Antibody mutations against replication factor A protein 3

A lone tryptophan, the only one in the sequence, marks the site studied here on replication factor A protein 3 from Mycenaceae. Around it lie strands and loops with both charged and nonpolar side chains. The structures are all models, so read every effect on binding as computed, not measured.

Target sequence: MSTSTESFSSQRVNSSLLPSYTGKAVRLTCRPLRTSAAGWTVQAPDGGEVTVTLLSDQLSSDSFYEVKGQVVNGTTVKALQVMKLEDTLDMALVNDTINMMHDPRFFNKIFVEE

Starting antibody Fv: VH: EVQLQESGPSLVKPSQTLSLTCSVTGDEVTGETWSWIRKFPGNKLEYMGYIDFSGNIKYHPSLKSRISITRDTSKNQYYLQLNSVTTEDTATYYCASREGDVWGAGTTVTVSS VL: DIVLTQSPATLSVTPGDSVSLSCRASQSVNDRLHWYQQKSHESPRLLIKYASIRNSGIPSRFSGSGSGTDFTLSINSVETEDFGMYFCQQDFKGLSTFGGGTKLEIK

Numbering is sequential along each chain. HC and LC mark the antibody's heavy and light chains, and residues without either label belong to the target, including that tryptophan, W40. Each round is compared with the working design, the best so far.

Problem: What does LC N30L+R32E, in CDR-L1, do to the starting design?

Solution: The pair ranks higher and becomes the working design. LC R32 sat near the equally positive R31, whereas glutamate forms a salt bridge with it. Leucine keeps the asparagine's packing against D90 without its hydrogen bond. HC R98 no longer crowds R31 but loses a hydrogen bond to the S61 backbone. HC E99 takes over the R34 salt bridge from HC E32, while nearing the negative E49. Charge matching is a plausible cause, though neither mutation is tested alone.

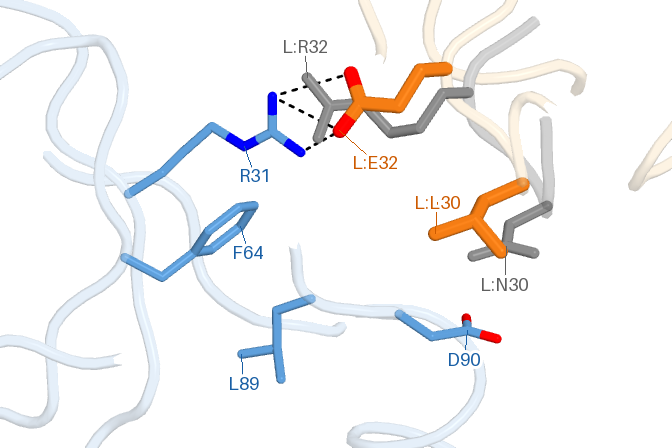
LC N30L+R32E with target R31, F64, L89 and D90, showing old side chains in gray, new ones in orange and target residues in blue. Each close-up shows one of several predicted models, with close polar atoms joined by dashes; the discussion ignores those that don't recur across predictions.

Problem: How does HC F53H, in CDR-H2, fare?

Solution: It is predicted to bind far worse and is dropped. Phenylalanine lies against P32, L33, R34, W40 and the L59 to S61 loop. Histidine yields no reliable model of the complex, perhaps because its smaller, more polar ring suits this largely nonpolar pocket poorly.

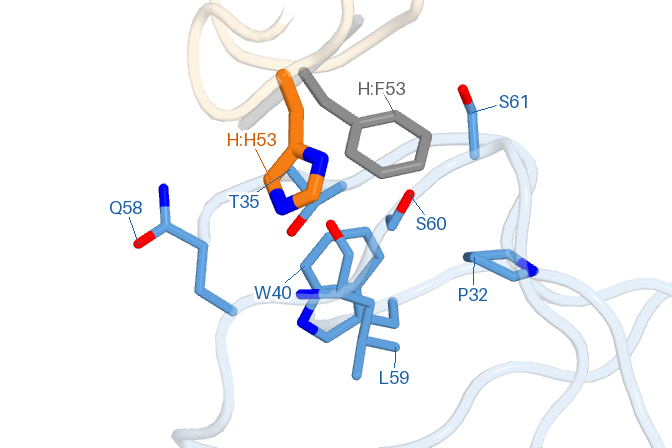
HC F53H laid onto the working design's pose, with target P32, W40, L59 and neighbors.

Problem: What follows from HC E32A, in CDR-H1?

Solution: It brings a predicted gain and is kept. The glutamate, already without its salt bridge, only rested against R34, and alanine just grazes L33 and R34. Shedding an unpaired charge may help, but no new contact explains the gain.

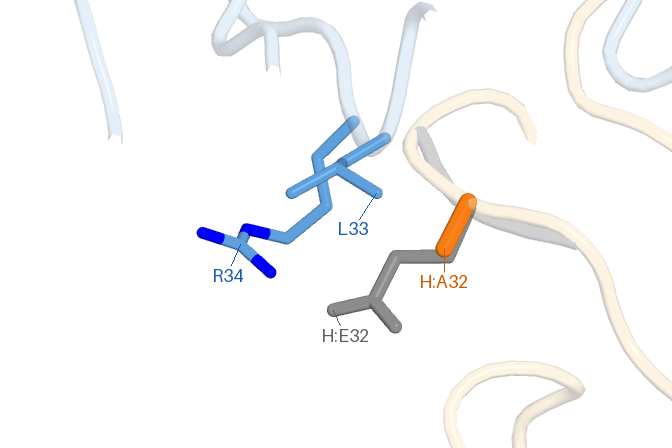
HC E32A beside target L33 and R34.

Problem: How does HC Y50P, in CDR-H2, do together with LC L30I?

Solution: The combination ranks lower and is discarded. Proline cannot replace the tyrosine's hydrogen bond to D62, while isoleucine still meets D90. HC S54 gains a hydrogen bond to Q58, but CDR-H2 loses those to the L59 and S61 backbones, along with packing on L33. Proline may distort the loop, although the two effects cannot be separated.

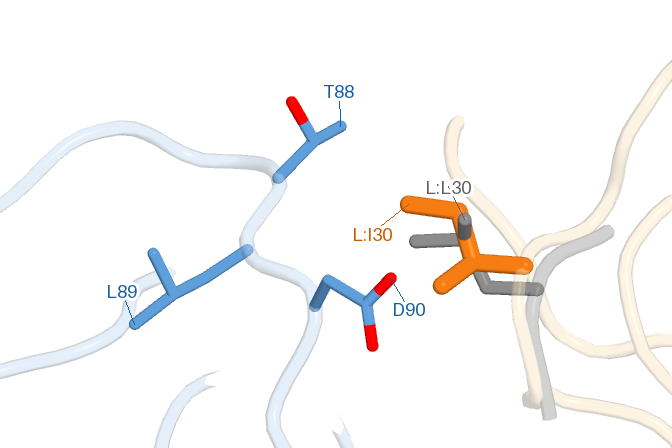
LC L30I with target T88, L89 and D90.

Problem: What is the effect of HC D52A, in CDR-H2?

Solution: The predicted loss is large, so aspartate stays. It packs against S61 and hydrogen-bonds to both its side chain and backbone. Alanine can make neither bond, and the complex can no longer be modeled with confidence, suggesting that this polar contact anchors the loop.

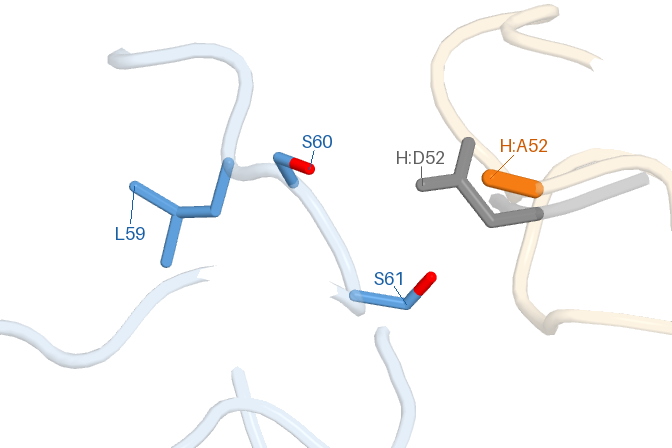
HC D52A laid onto the working design's pose, with target L59, S60 and S61.

Problem: How does LC L30V compare with the working design?

Solution: It is predicted to bind worse, and leucine remains. Valine still touches D90, but LC Y50 stops packing on R31 and LC K93 on T88. The shorter, beta-branched side chain may seat the light chain differently.

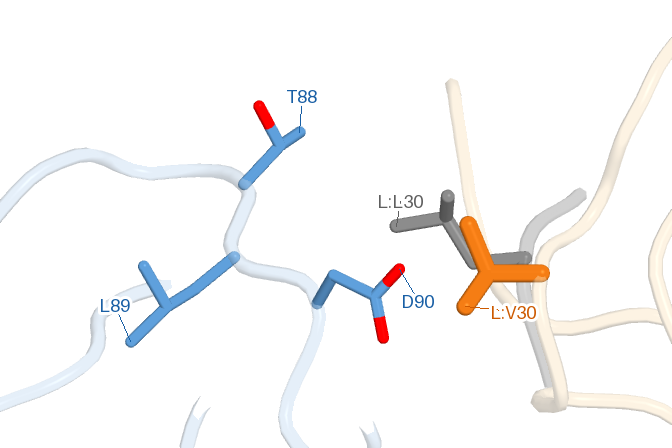
LC L30V with target T88, L89 and D90.

Problem: What happens with HC G31S, in CDR-H1, plus LC E32R?

Solution: The pair ranks far lower and is set aside. Serine preserves the glycine's backbone-to-backbone hydrogen bond with T35. Arginine replaces the R31 salt bridge with a like-charge encounter, HC R98 also ends up near R31, and LC Y50 loses its packing there. Repulsion is the likelier cause, though serine may contribute.

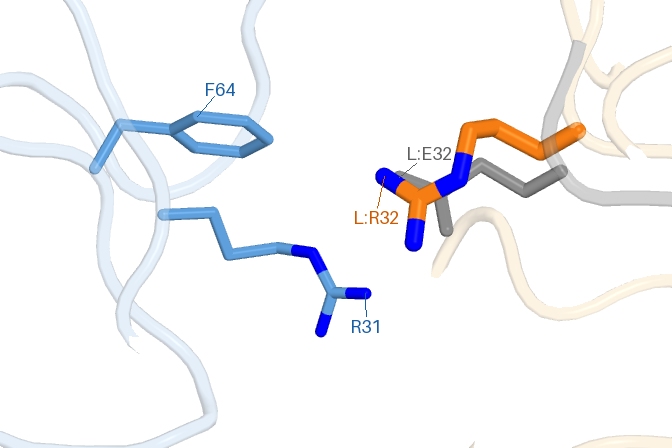
LC E32R with target R31 and F64.

Problem: Where does HC T30S, in CDR-H1, rank when paired with LC L30W?

Solution: The predicted effect is negative, and neither is kept. Serine, like threonine, only brushes T35. Tryptophan extends the leucine's contact with D90 to T88 and L89. The contacts do not explain the loss, but touching more of the target evidently guarantees nothing.

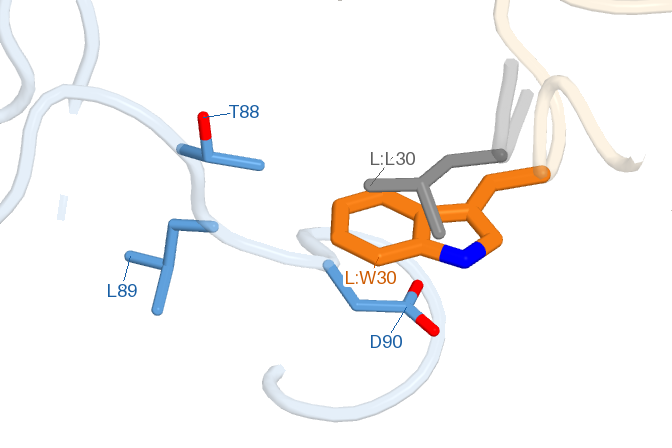
LC L30W with target T88, L89 and D90.

Problem: How does HC F53H fare now that the working design carries HC A32?

Solution: Again it ranks far lower and is dropped. Phenylalanine still sits among P32, L33, W40 and the L59 to S61 loop, while histidine again gives no dependable pose. The nearby alanine does not change the answer.

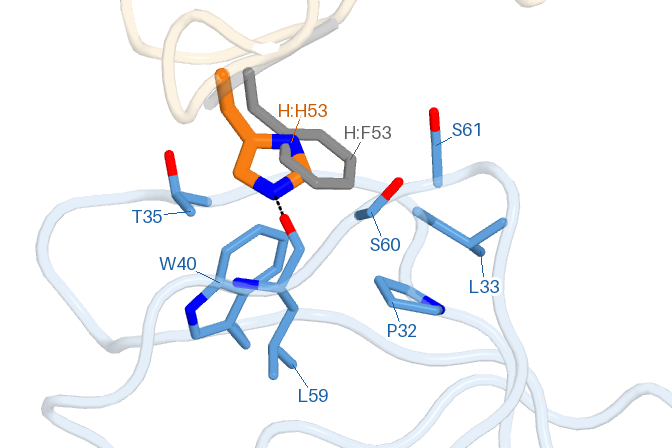
HC F53H with target P32, L33, W40, L59 and neighbors.

Problem: What about HC F53I?

Solution: This is a large predicted loss, so the working design stands. With isoleucine replacing the ring against W40 and its neighbors, the binding pose becomes uncertain. Being nonpolar seems insufficient here, and a broad, flat surface probably matters too.

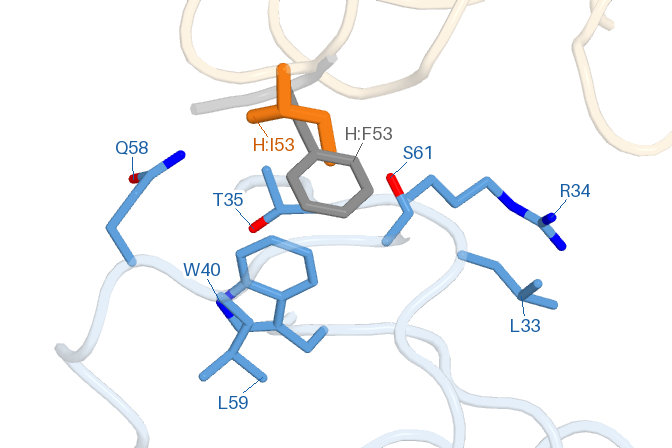
HC F53I with target L33, R34, W40, L59 and neighbors.

Problem: And what does HC F53W do?

Solution: Tryptophan is predicted to bind better and joins the working design. It keeps the phenylalanine's contacts except S60, adds R34 and T35, and hydrogen-bonds to the L59 backbone. Its larger ring and NH group apparently outweigh losses nearby: the hydrogen bonds from HC D52 and HC S54 to the target backbone, and a salt bridge between HC K58 and D62.

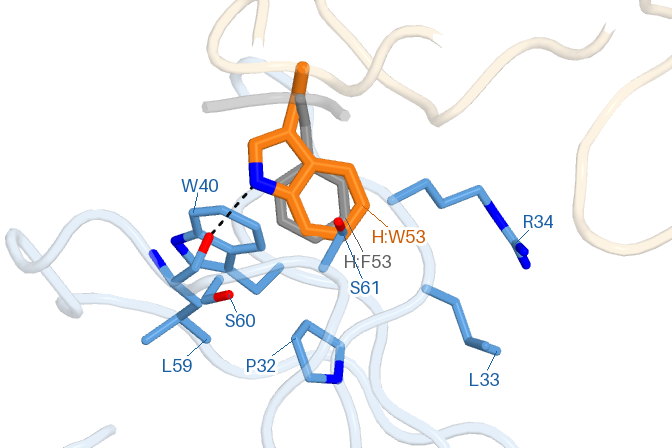
HC F53W with target P32, L33, R34, W40, L59 and neighbors.

Problem: How does HC S54N, the next position in CDR-H2, affect the ranking?

Solution: The ranking is essentially unchanged, and the mutation is not adopted. Serine hardly reaches Q58, whereas asparagine hydrogen-bonds to it and to the L59 backbone. HC E99 meanwhile loses its packing on L33. The new bonds may do little more than replace bonds to water.

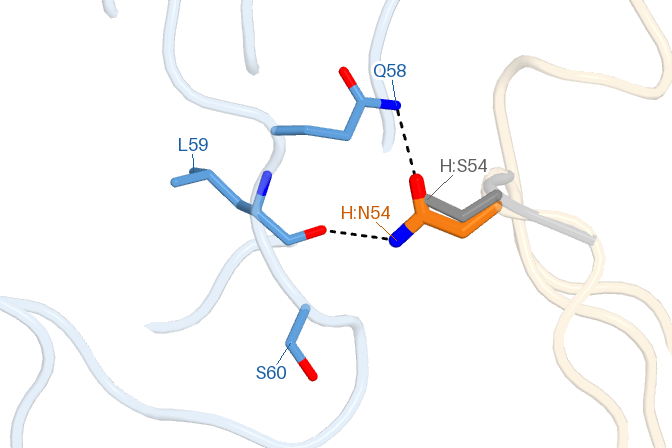
HC S54N with target Q58, L59 and S60.

Problem: What results from HC T30W combined with LC E32D?

Solution: The pair is predicted to bind worse and is discarded. Tryptophan packs on T35 and S36, where threonine made only glancing contact. Aspartate keeps the negative charge but loses the R31 salt bridge, presumably because it is too short. LC D31 gains a hydrogen bond to the A92 backbone while approaching the like-charged D90. The lost bridge is a reasonable suspect, though unproven.

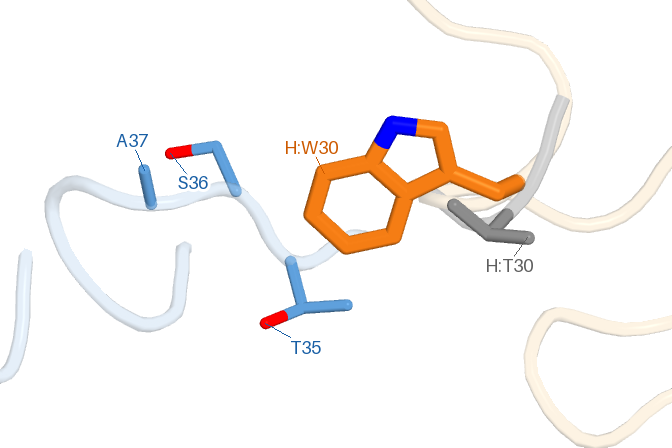
HC T30W with target T35, S36 and A37.

Problem: How does HC W53F perform alongside LC E32R?

Solution: The predicted effect is strongly negative, and both are dropped. Phenylalanine gives up the tryptophan's contacts with R34 and T35 and its bond to L59, although neighbors regain hydrogen bonds to the L59 and S61 backbones. Arginine again faces R31 in place of a salt bridge, HC E99 loses its bridge to R34, and LC Y50 its packing on R31. Given the earlier rounds, both mutations probably contribute.

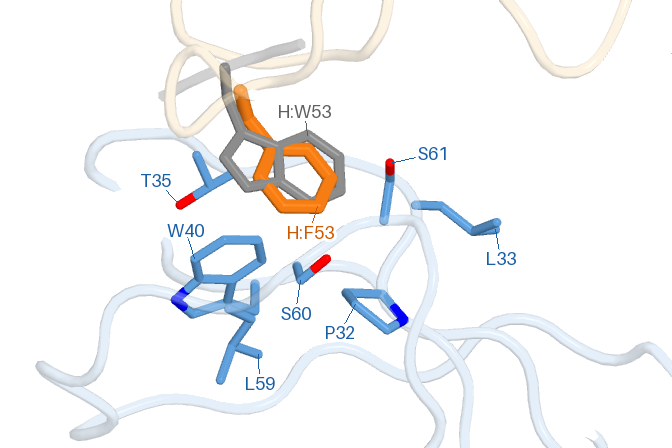
HC W53F with target P32, L33, T35, W40, L59 and neighbors.

Problem: What comes of HC S54G together with LC Y50R, in CDR-L2?

Solution: The pair ranks higher and is carried forward. Glycine, like serine, scarcely touches Q58. The tyrosine packed against and hydrogen-bonded to R31 and Q43, whereas arginine bonds to the backbone of A44 and P45, whose carbonyls suit its hydrogen-bond donors. LC D31 gains packing on A92, and LC I53 leaves G47. Either mutation, or both, could account for the gain.

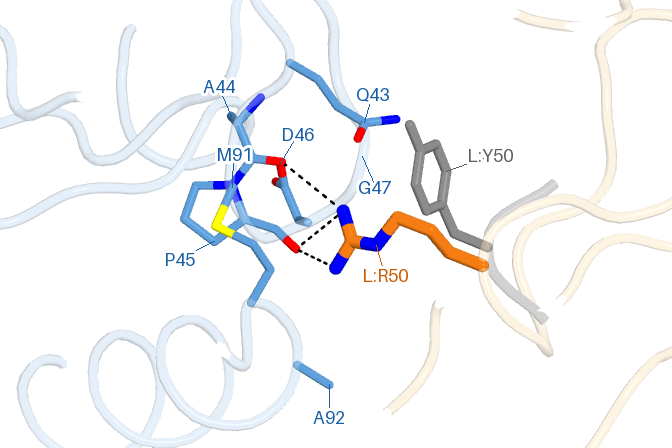
LC Y50R with target Q43, A44, P45, D46 and neighbors.

The best design overall carries HC E32A+F53W+S54G and LC N30L+R32E+Y50R. It ranks far higher than the start, and its interface is modeled with confidence.

Final design: VH: EVQLQESGPSLVKPSQTLSLTCSVTGDEVTGATWSWIRKFPGNKLEYMGYIDWGGNIKYHPSLKSRISITRDTSKNQYYLQLNSVTTEDTATYYCASREGDVWGAGTTVTVSS VL: DIVLTQSPATLSVTPGDSVSLSCRASQSVLDELHWYQQKSHESPRLLIKRASIRNSGIPSRFSGSGSGTDFTLSINSVETEDFGMYFCQQDFKGLSTFGGGTKLEIK

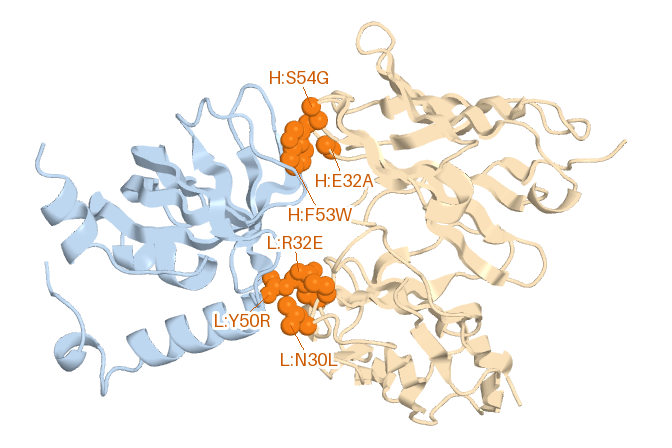
The final complex, with the target in pale blue, the antibody in pale orange and side chains that differ from the start as orange spheres.

The predictions favor a large aromatic side chain at HC 53, with tryptophan the best of those tried, filling the pocket around P32, L33, W40 and L59. Beside it they favor aspartate at HC 52 for hydrogen bonding to S61. HC Y50 and HC R98 hold D62, HC E99 pairs with R34, and the HC G31 backbone meets T35, though none of these was changed alone.

On the light chain, the favored designs have glutamate at LC 32 to reach R31, leucine at LC 30 against D90, and arginine at LC 50 toward the A44 and P45 backbone. Small side chains suffice at HC 32 and HC 54.

The models argue against histidine or isoleucine at HC 53, alanine at HC 52 and valine at LC 30. On evidence from paired mutations only, they also disfavor arginine or aspartate at LC 32, proline at HC 50, and extra bulk at HC 30 or LC 30.